Student: The target is glycylpeptide N-tetradecanoyltransferase from Aphanomyces astaci: MVVPRPGIASTTQLATTQLHHRSLHTKKCVEVGFAYCPPNVSLTSLIKTNKLPDVTSIAGFQSMQLHHVSQVTTLLNTDHAKFDLSLHWTEASVAHWLLPRSNVVDAFVVVDVGTNRVTDFCSYYHVPMSVLNHPQHTTIYTAQSFYNVATSVPLPDLVRDLMVKAKANNMDIFSAADIMNMDEVLAPLGFEAGGGHLHYYLFNWRCPQMTRRNIGLDGQRAID

The starting minibinder is: MLIVIIQDDDGRTLPPLTSHQGNTIVDAEVIDVERDEDDNTKRATVEFEDENGNTYEVIYTVK

Modelled complex:
């Protein structure tokens, strides 16, 4: 017997998130209008402020490989159970969407040397953006934060190393919505708000009040 | 049916996962639902279709 849930609206806005950006190639981003350099700040000073280390700092930080898939699957499902709404991952879906693929997705793990266990996972996907109004026409390569799990280090430290890798992989800008606990990352790592909002809706579902902090998934952006 | 919709400021629907081409999503269908003992949805599988006819499945979990 199917019993309708009382009080379910046909459409309910669940949450709104804000996109944030952090320049990796500051000069390029300012020149094409993707980053703002205030009138009272020199470009040289802004470049210095946005400088990242040349190498990662977390011991055991390395590219995700096929043999990590089982542990990453467990890590994602276990950690993201803390959210009210999240994805269920299988080894097949982790391999399909998160295993690194050239020009599509980059993913990394932290492997504890003493236990040989995967303790952390981070990733970004590629969003190339055409610059149509620049006389030298170019592409801005955006690294969009994807799925991340930090258990052995604070999330800001994990994302800092992710950005080090994104810059080394020729990404121009790093982007993240304020969702999946990214709030704690944005200010410490020098992100600025911009690029719009994402709006989450539920259909035919009675929902207690939920905030973006209770959501463990993100909308994957399309290429322009 | 239970469905989660994510939209940008222009009203464009964004799936939580699209692996390959950045194509616009034109359809979404709930193809499976798992319920608990009280008939609450705990898991829903949604099949997304893009503008080129490619499909992929996403599994939502609800606490």
């Amino acid at each position: 017997m199917v019993v309708p849930r009382p009080g379910i609206a046909s459409t309910t806005q669940l949450a709104t998130t804000q996109l944030h950006h952090r320049s990796l190639h500051t000069k390029k981003c300012v020149e094409v209008g993707f980053a703002y350099c205030p009138p009272n700040v020199s470009l040289t000073s802004l470049i210095k402020t946005n400088k990242l280390p040349d190498v990662t700092s977390i011991a055991g930080f390395q590219s995700m490989q096929l043999h990590h898939v089982s542990q990453v699957t467990t890590l994602l499902n276990t950690d993201h159970a803390k959210f009210d709404l999240s994805l269920h991952w299988t080894e097949a879906s982790v391999a399909h969407w998160l295993l690194p693929r050239s020009n599509v997705v980059d993913a990394f793990v932290v492997v504890d040397v003493g236990t040989n266990r995967v303790t952390d996972f981070c990733s970004y996907y590629h969003v190339p953006m055409s610059v149509l109004n620049h006389p030298q026409h170019t592409t801005i390569y955006t690294a969009q934060s994807f799925y991340n799990v930090a258990t052995s280090v604070p999330l800001p430290d994990l994302v800092r190393d992710l950005m080090v890798k994104a810059k080394a992989n020729n990404m121009d800008i790093f982007s993240a919505a304020d969702i999946m606990n990214m709030d704690e990352v944005l200010a410490p790592l020098g992100f600025e708000a911009g690029g719009g909002h994402l709006h989450y809706y539920l259909f035919n579902w009675r929902c207690p009040q939920m905030t973006r902090r209770n959501i463990g998934l993100d909308g994957q952006r399309a290429i322009d | 049916m239970l469905i989660v919709i994510i939209q940008d400021d222009d009203g464009r629907t964004l799936p939580p996962l699209t692996s390959h081409q950045g194509n616009t999503i034109v359809d979404a269908e709930v193809i499976d639902v798992e319920r608990d003992e009280d008939d609450n949805t705990k898991r829903a599988t949604v099949e997304f279709e893009d503008e080129n006819g490619n499909t992929y499945e996403v599994i939502y979990t609800v606490k």

Tutor: All structures and changes in binding here are computed predictions, not measurements.

Student: How does R12Y/P15R/L17F/Y60F fare?

Tutor: It is inferior to the start by the score. The pose shifts, and binder position 15 loses its backbone hydrogen bond to target Gln220. Binder Leu17 lies against target Leu87, Trp89, Trp97 and Phe146, whereas Phe17 here rests on target Gln220.

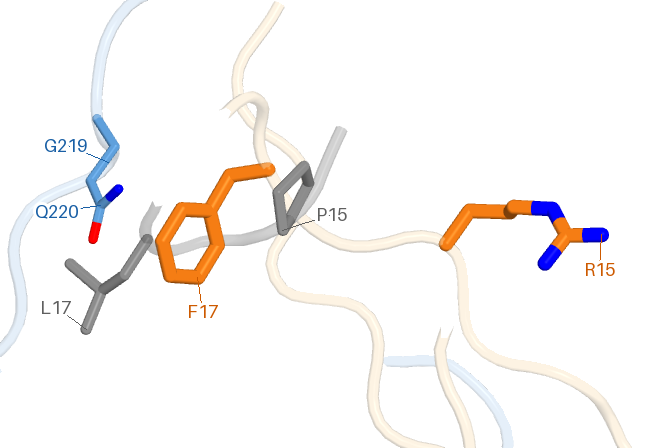
L17F and P15R near target Gly219 and Gln220, with the old binder overlaid on the new pose, old side chains gray, new ones orange and target residues blue. Dashes in these pictures mark polar contacts in a single prediction; the text follows the consensus of the predictions, so the two can differ.

Student: What about I3Y/T18K?

Tutor: By the model, it is less likely to bind. Binder Tyr3 keeps the strand pairing with target Phe203, but the binder's loop loses backbone hydrogen bonds to target Gln220 at positions 15 and 18, which may be the cost.

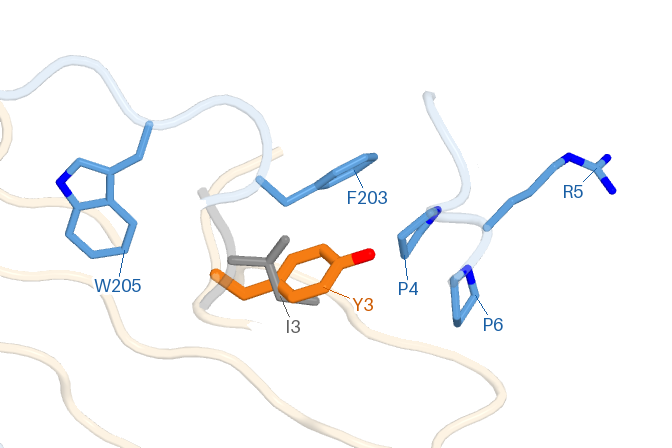
I3Y beside target Pro4, Phe203 and Trp205.

Student: And R43N/V58F?

Tutor: That candidate is also inferior by the score. Binder Asn43 gives up the arginine's contact with target His88, while the bulkier Phe58 only grazes target Leu87 and Trp97.

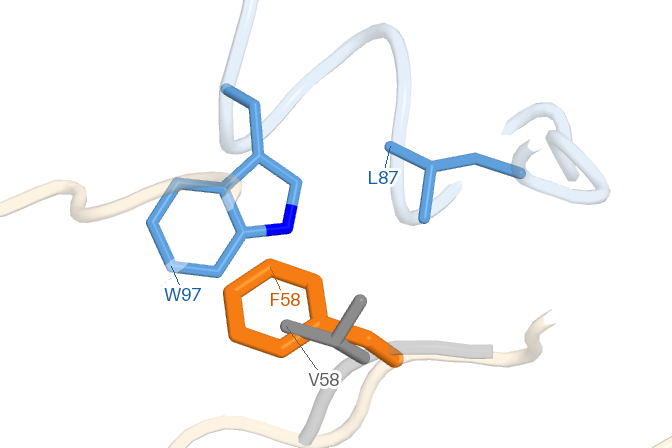
V58F with target Leu87 and Trp97.

Student: What does R43S/Y60Q do?

Tutor: It is far less likely to bind, by the model, and has no reliable pose. Binder Tyr60 covers target Leu85, Leu87 and Leu217, a greasy patch that polar glutamine probably suits poorly, though Arg43 is lost too.

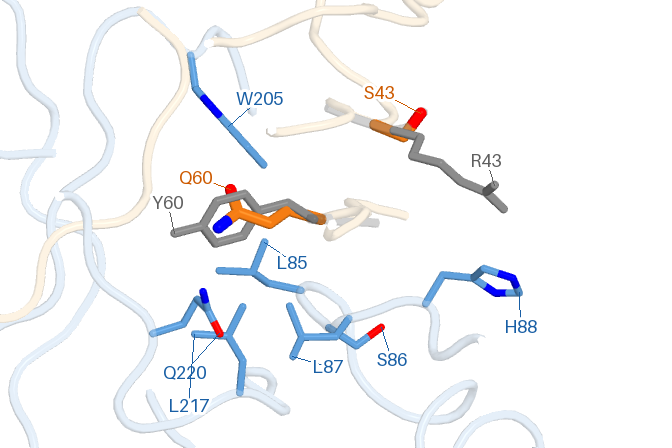
Y60Q and R43S near target Leu85, Leu87, His88 and Leu217.

Student: How about L2P/I5L/Y56F/T61V?

Tutor: This is superior by the score and becomes the template. Binder Leu5 keeps the backbone bond to target Tyr201 and adds packing against that ring and Phe203. Binder Phe56 settles against target Trp97, which tyrosine only brushed, while Pro2 and Val61 preserve existing contacts. The extra nonpolar burial may help, but no mutation is isolated.

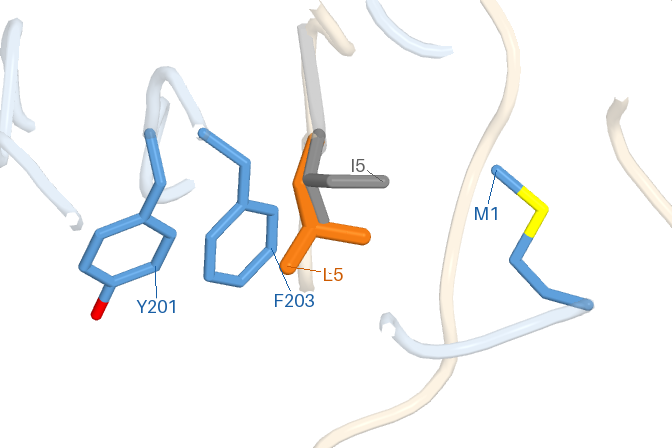
I5L beside target Tyr201 and Phe203.

Student: What happens with D8N/I25D/R43F/K63L?

Tutor: The score rates it far inferior to the template. Binder Leu63 drops the lysine's hydrogen bond to the backbone of target Lys82, and binder His20 loses its bond to target Arg101. The other mutated sites hardly touch the target, so the cause is unclear.

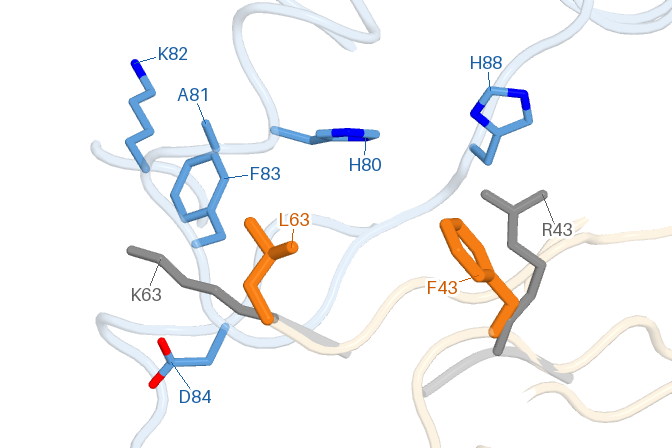
K63L and R43F near target Lys82, Asp84 and His88.

Student: And T13W/T18N/I25W/V58W?

Tutor: It is less likely to bind, by the model. Binder Trp13 gains packing on target Tyr201 and Phe203, and Trp58 on target Leu87, Trp89 and Trp97. Yet binder position 18 loses its bond to target Gln220, and Val4 leaves target Leu85. Added bulk may displace useful contacts.

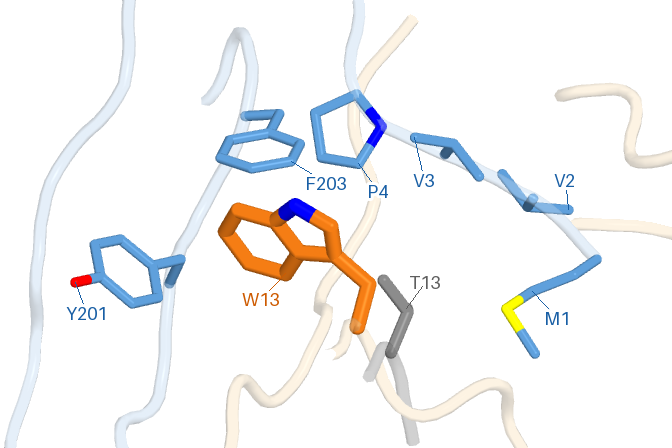
T13W near target Pro4, Tyr201 and Phe203.

Student: What of I6F/L17I/F56I/V61F?

Tutor: It is far inferior by the score, with no dependable pose to inspect. The mutations reshape binder Ile6, against target Tyr200, and both Leu17 and Phe56, against target Trp97, so several fits may be disturbed together.

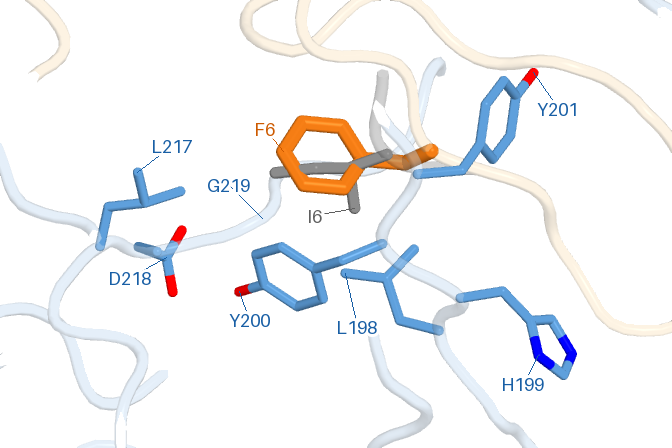
I6F near target Leu198, Tyr200 and Gly219.

Student: How does I3V/L17F do?

Tutor: The model finds it more likely to bind, and it becomes the template. Binder Val3 stays paired with target Phe203 and adds a backbone hydrogen bond to target Trp205. This time binder Phe17 retains the leucine's partners, target Leu87, Trp89, Trp97 and Phe146. A ring plausibly fills that aromatic pocket better, provided the loop stays seated, but either mutation could be responsible.

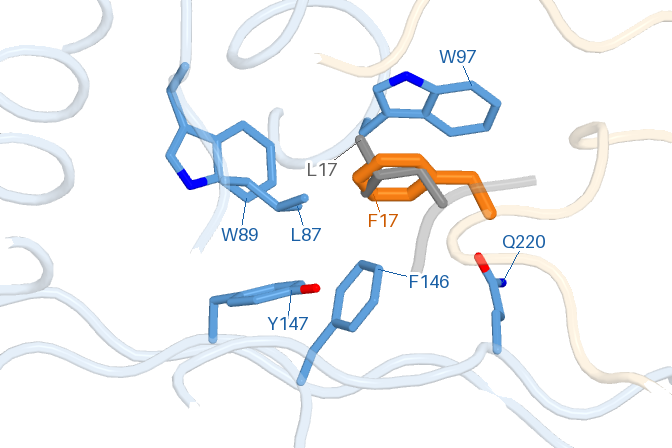
L17F among target Leu87, Trp89, Trp97 and Phe146.

Student: What about S19M/Y60F?

Tutor: By the score, it is far inferior. Binder Phe60 keeps the tyrosine's packing partners. Binder Met19 newly reaches target Trp97 and Val104, while neighboring His20 loses target His96 and Val104. Methionine may crowd the histidine, though the missing tyrosine hydroxyl could also matter.

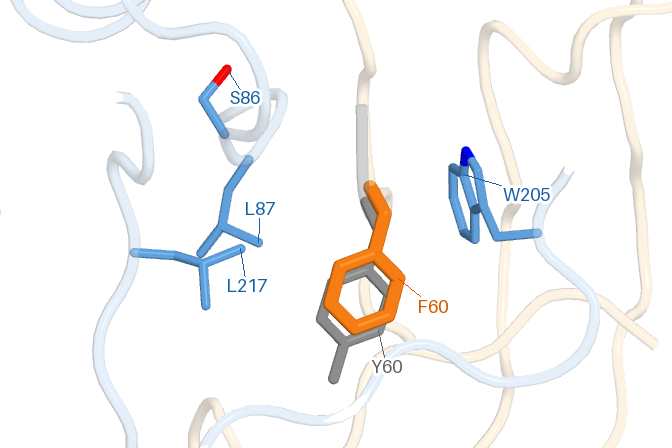
Y60F with target Leu87, Trp205 and Leu217.

Student: And V4A/F17I?

Tutor: Binding is far less likely, by the model. Binder Ala4 no longer reaches target Leu85 or Leu202, and Ile17 loses target Leu87. Both smaller side chains probably leave hydrophobic space unfilled.

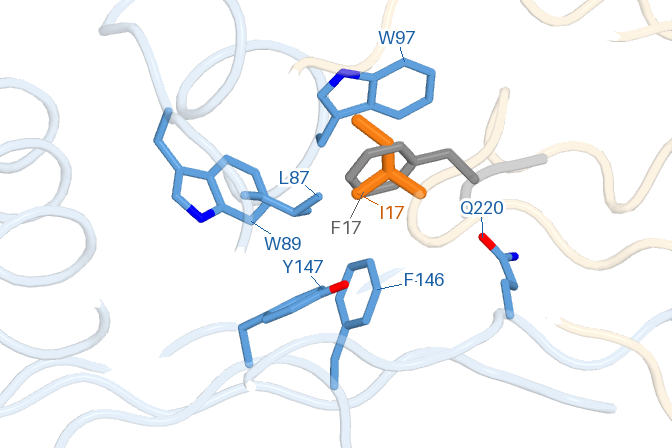
F17I among target Leu87, Trp89, Trp97 and Phe146.

Student: What comes of F17L/D39E/F56Q/I59A?

Tutor: That candidate is far inferior by the score. Binder Leu17 still occupies the pocket, and Gln56 adds a hydrogen bond to target His96. However, binder Glu39 loses the bond to target Arg206, and Ala59 stops packing against target His88. The new polar contact apparently cannot compensate.

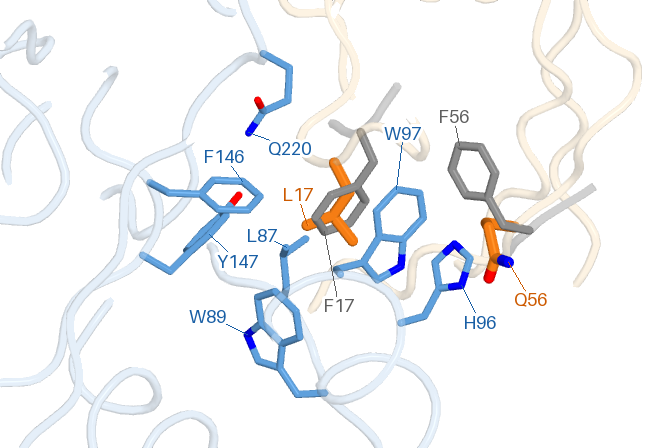
F17L and F56Q near target Trp89, His96 and Trp97.

Student: How about H20L/T41W?

Tutor: The model makes it far less likely to bind. Binder His20 hydrogen-bonds to target Arg101 and the His96 backbone, which leucine's side chain cannot do. Binder Trp41 keeps contact with target Trp205 but forfeits the threonine's bonds to Arg206. Both sites seem to need polar groups.

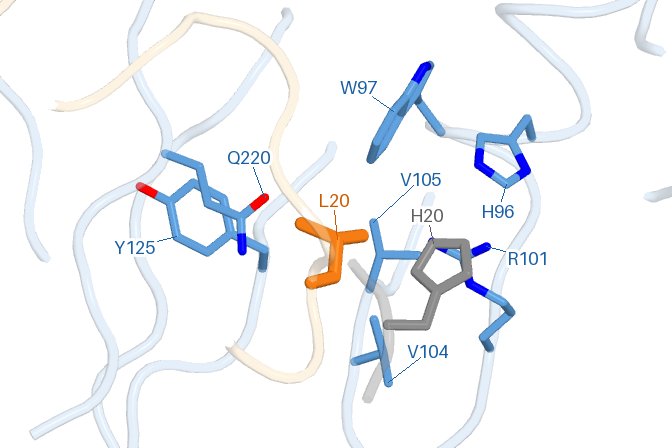
H20L near target His96, Trp97, Arg101 and Val104.

Student: And I6V/F48Y?

Tutor: It comes out far inferior by the score. Binder Val6 still touches target Tyr200, but Val4 and Leu5 lose packing on target Leu85 and Tyr201, suggesting a looser strand. Binder position 48 has no stable target contact with either ring.

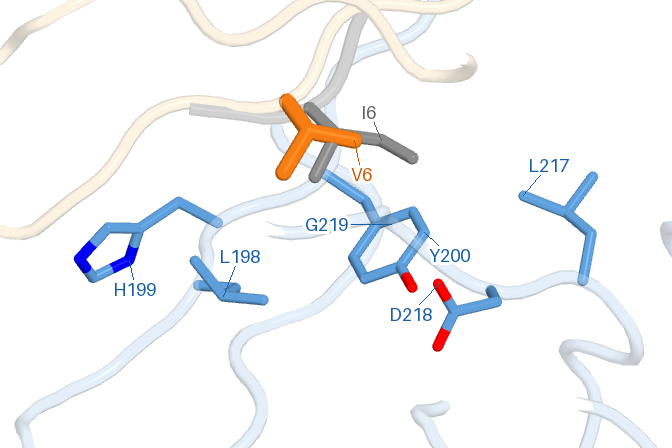
I6V beside target Leu198, Tyr200 and Gly219.

Student: What if the pair is F48Y/F56L?

Tutor: It is less likely to bind, by the model. Binder Leu56 touches target His96 and Trp97, but Phe17 loses target Leu87, Trp89 and Phe146. The shared F48Y might act through the binder's fold, and the milder drop here hints that I6V carries its own cost.

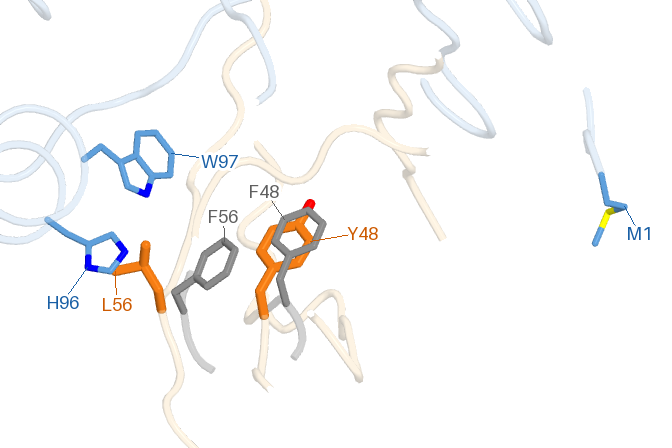
F56L and F48Y with target His96 and Trp97.

Student: What does L5A/D8E/L14M/Y60W give?

Tutor: The score marks it inferior. Binder Ala5 keeps its backbone bond but sheds packing on target Tyr201 and Phe203, and Met14 loses target Gly219. Binder Trp60 leaves target Leu87 and Leu217, perhaps because it is too large to fit there.

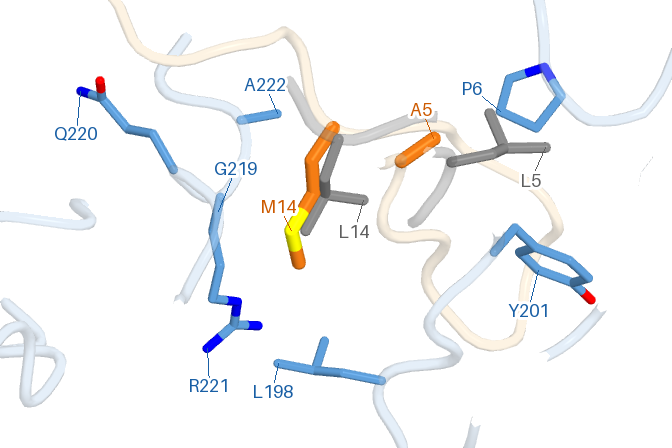
L5A and L14M near target Leu198, Tyr201 and Gln220.

Student: And T13S/K63L?

Tutor: It is about level with the template by the score, so the template stays. Binder position 13 only skims target Met1 either way. Binder Leu63 trades the bond to target Lys82 for packing on Ala81 and keeps backbone pairing with Asp84. K63L alone therefore seems unlikely to explain the earlier large drop.

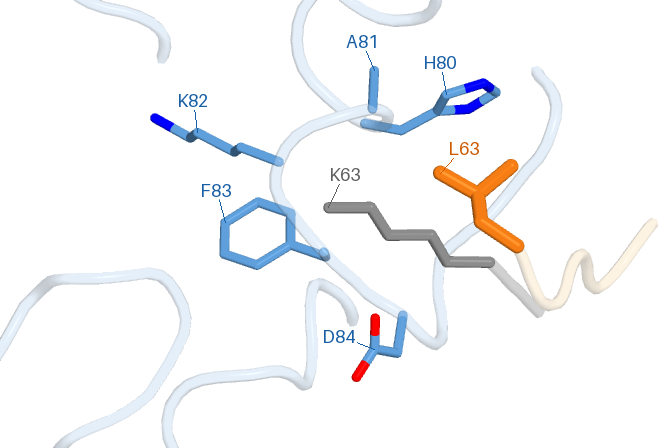
K63L near target Ala81, Lys82 and Asp84.

Student: What about L5I/F17H/T18S/V62I?

Tutor: By the model, it is far less likely to bind. Binder Ile5 loses packing on target Tyr201, and Ile62 swaps target Met210 for Leu85, while Ser18 still bonds to target Gln220. Binder His17 loses target Phe146 and puts a polar ring in a largely nonpolar pocket, a plausible penalty.

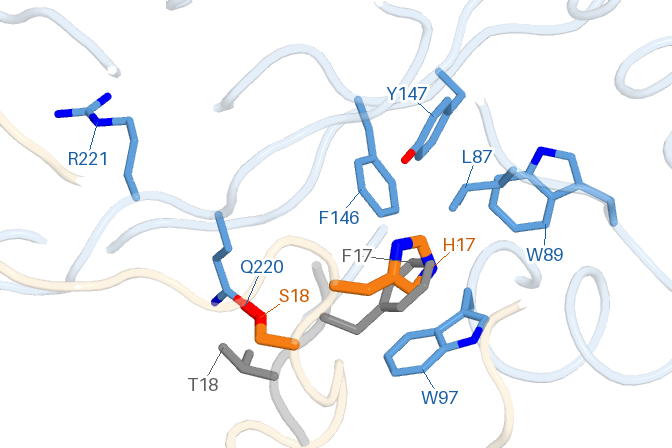
F17H and T18S near target Trp89, Phe146 and Gln220.

Student: Which design is best overall?

Tutor: The template carrying L2P/I3V/I5L/L17F/Y56F/T61V, far superior to the start by the score and with a confidently predicted interface: MPVVLIQDDDGRTLPPFTSHQGNTIVDAEVIDVERDEDDNTKRATVEFEDENGNTFEVIYVVK

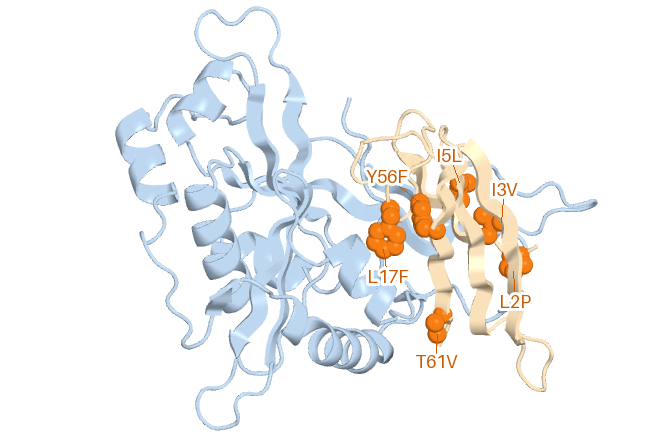
The final complex, with the target pale blue, the binder pale orange and side chains that differ from the start as orange spheres.

Student: So what does this target want from a binder?

Tutor: The predictions favor backbone pairing along two strands: binder positions 3, 5 and 7 with target Phe203, Tyr201 and His199, and binder positions 59, 61 and 63 with target His88, Ser86 and Asp84. They favor close nonpolar packing from binder Val4, Leu5 and Ile6, with Phe17 in the aromatic pocket, Phe56 against target Trp97 and Tyr60 against target Leu87 and Leu217.

Around those, they favor hydrogen bonds from binder Pro15 and Thr18 to target Gln220, His20 to target His96 and Arg101, and Asp39 and Thr41 to target Arg206. They disfavor shrinking the packed side chains, making positions 17 or 60 strongly polar, and adding bulk at the expense of those bonds. Since every candidate combines mutations, each single-residue preference remains an inference.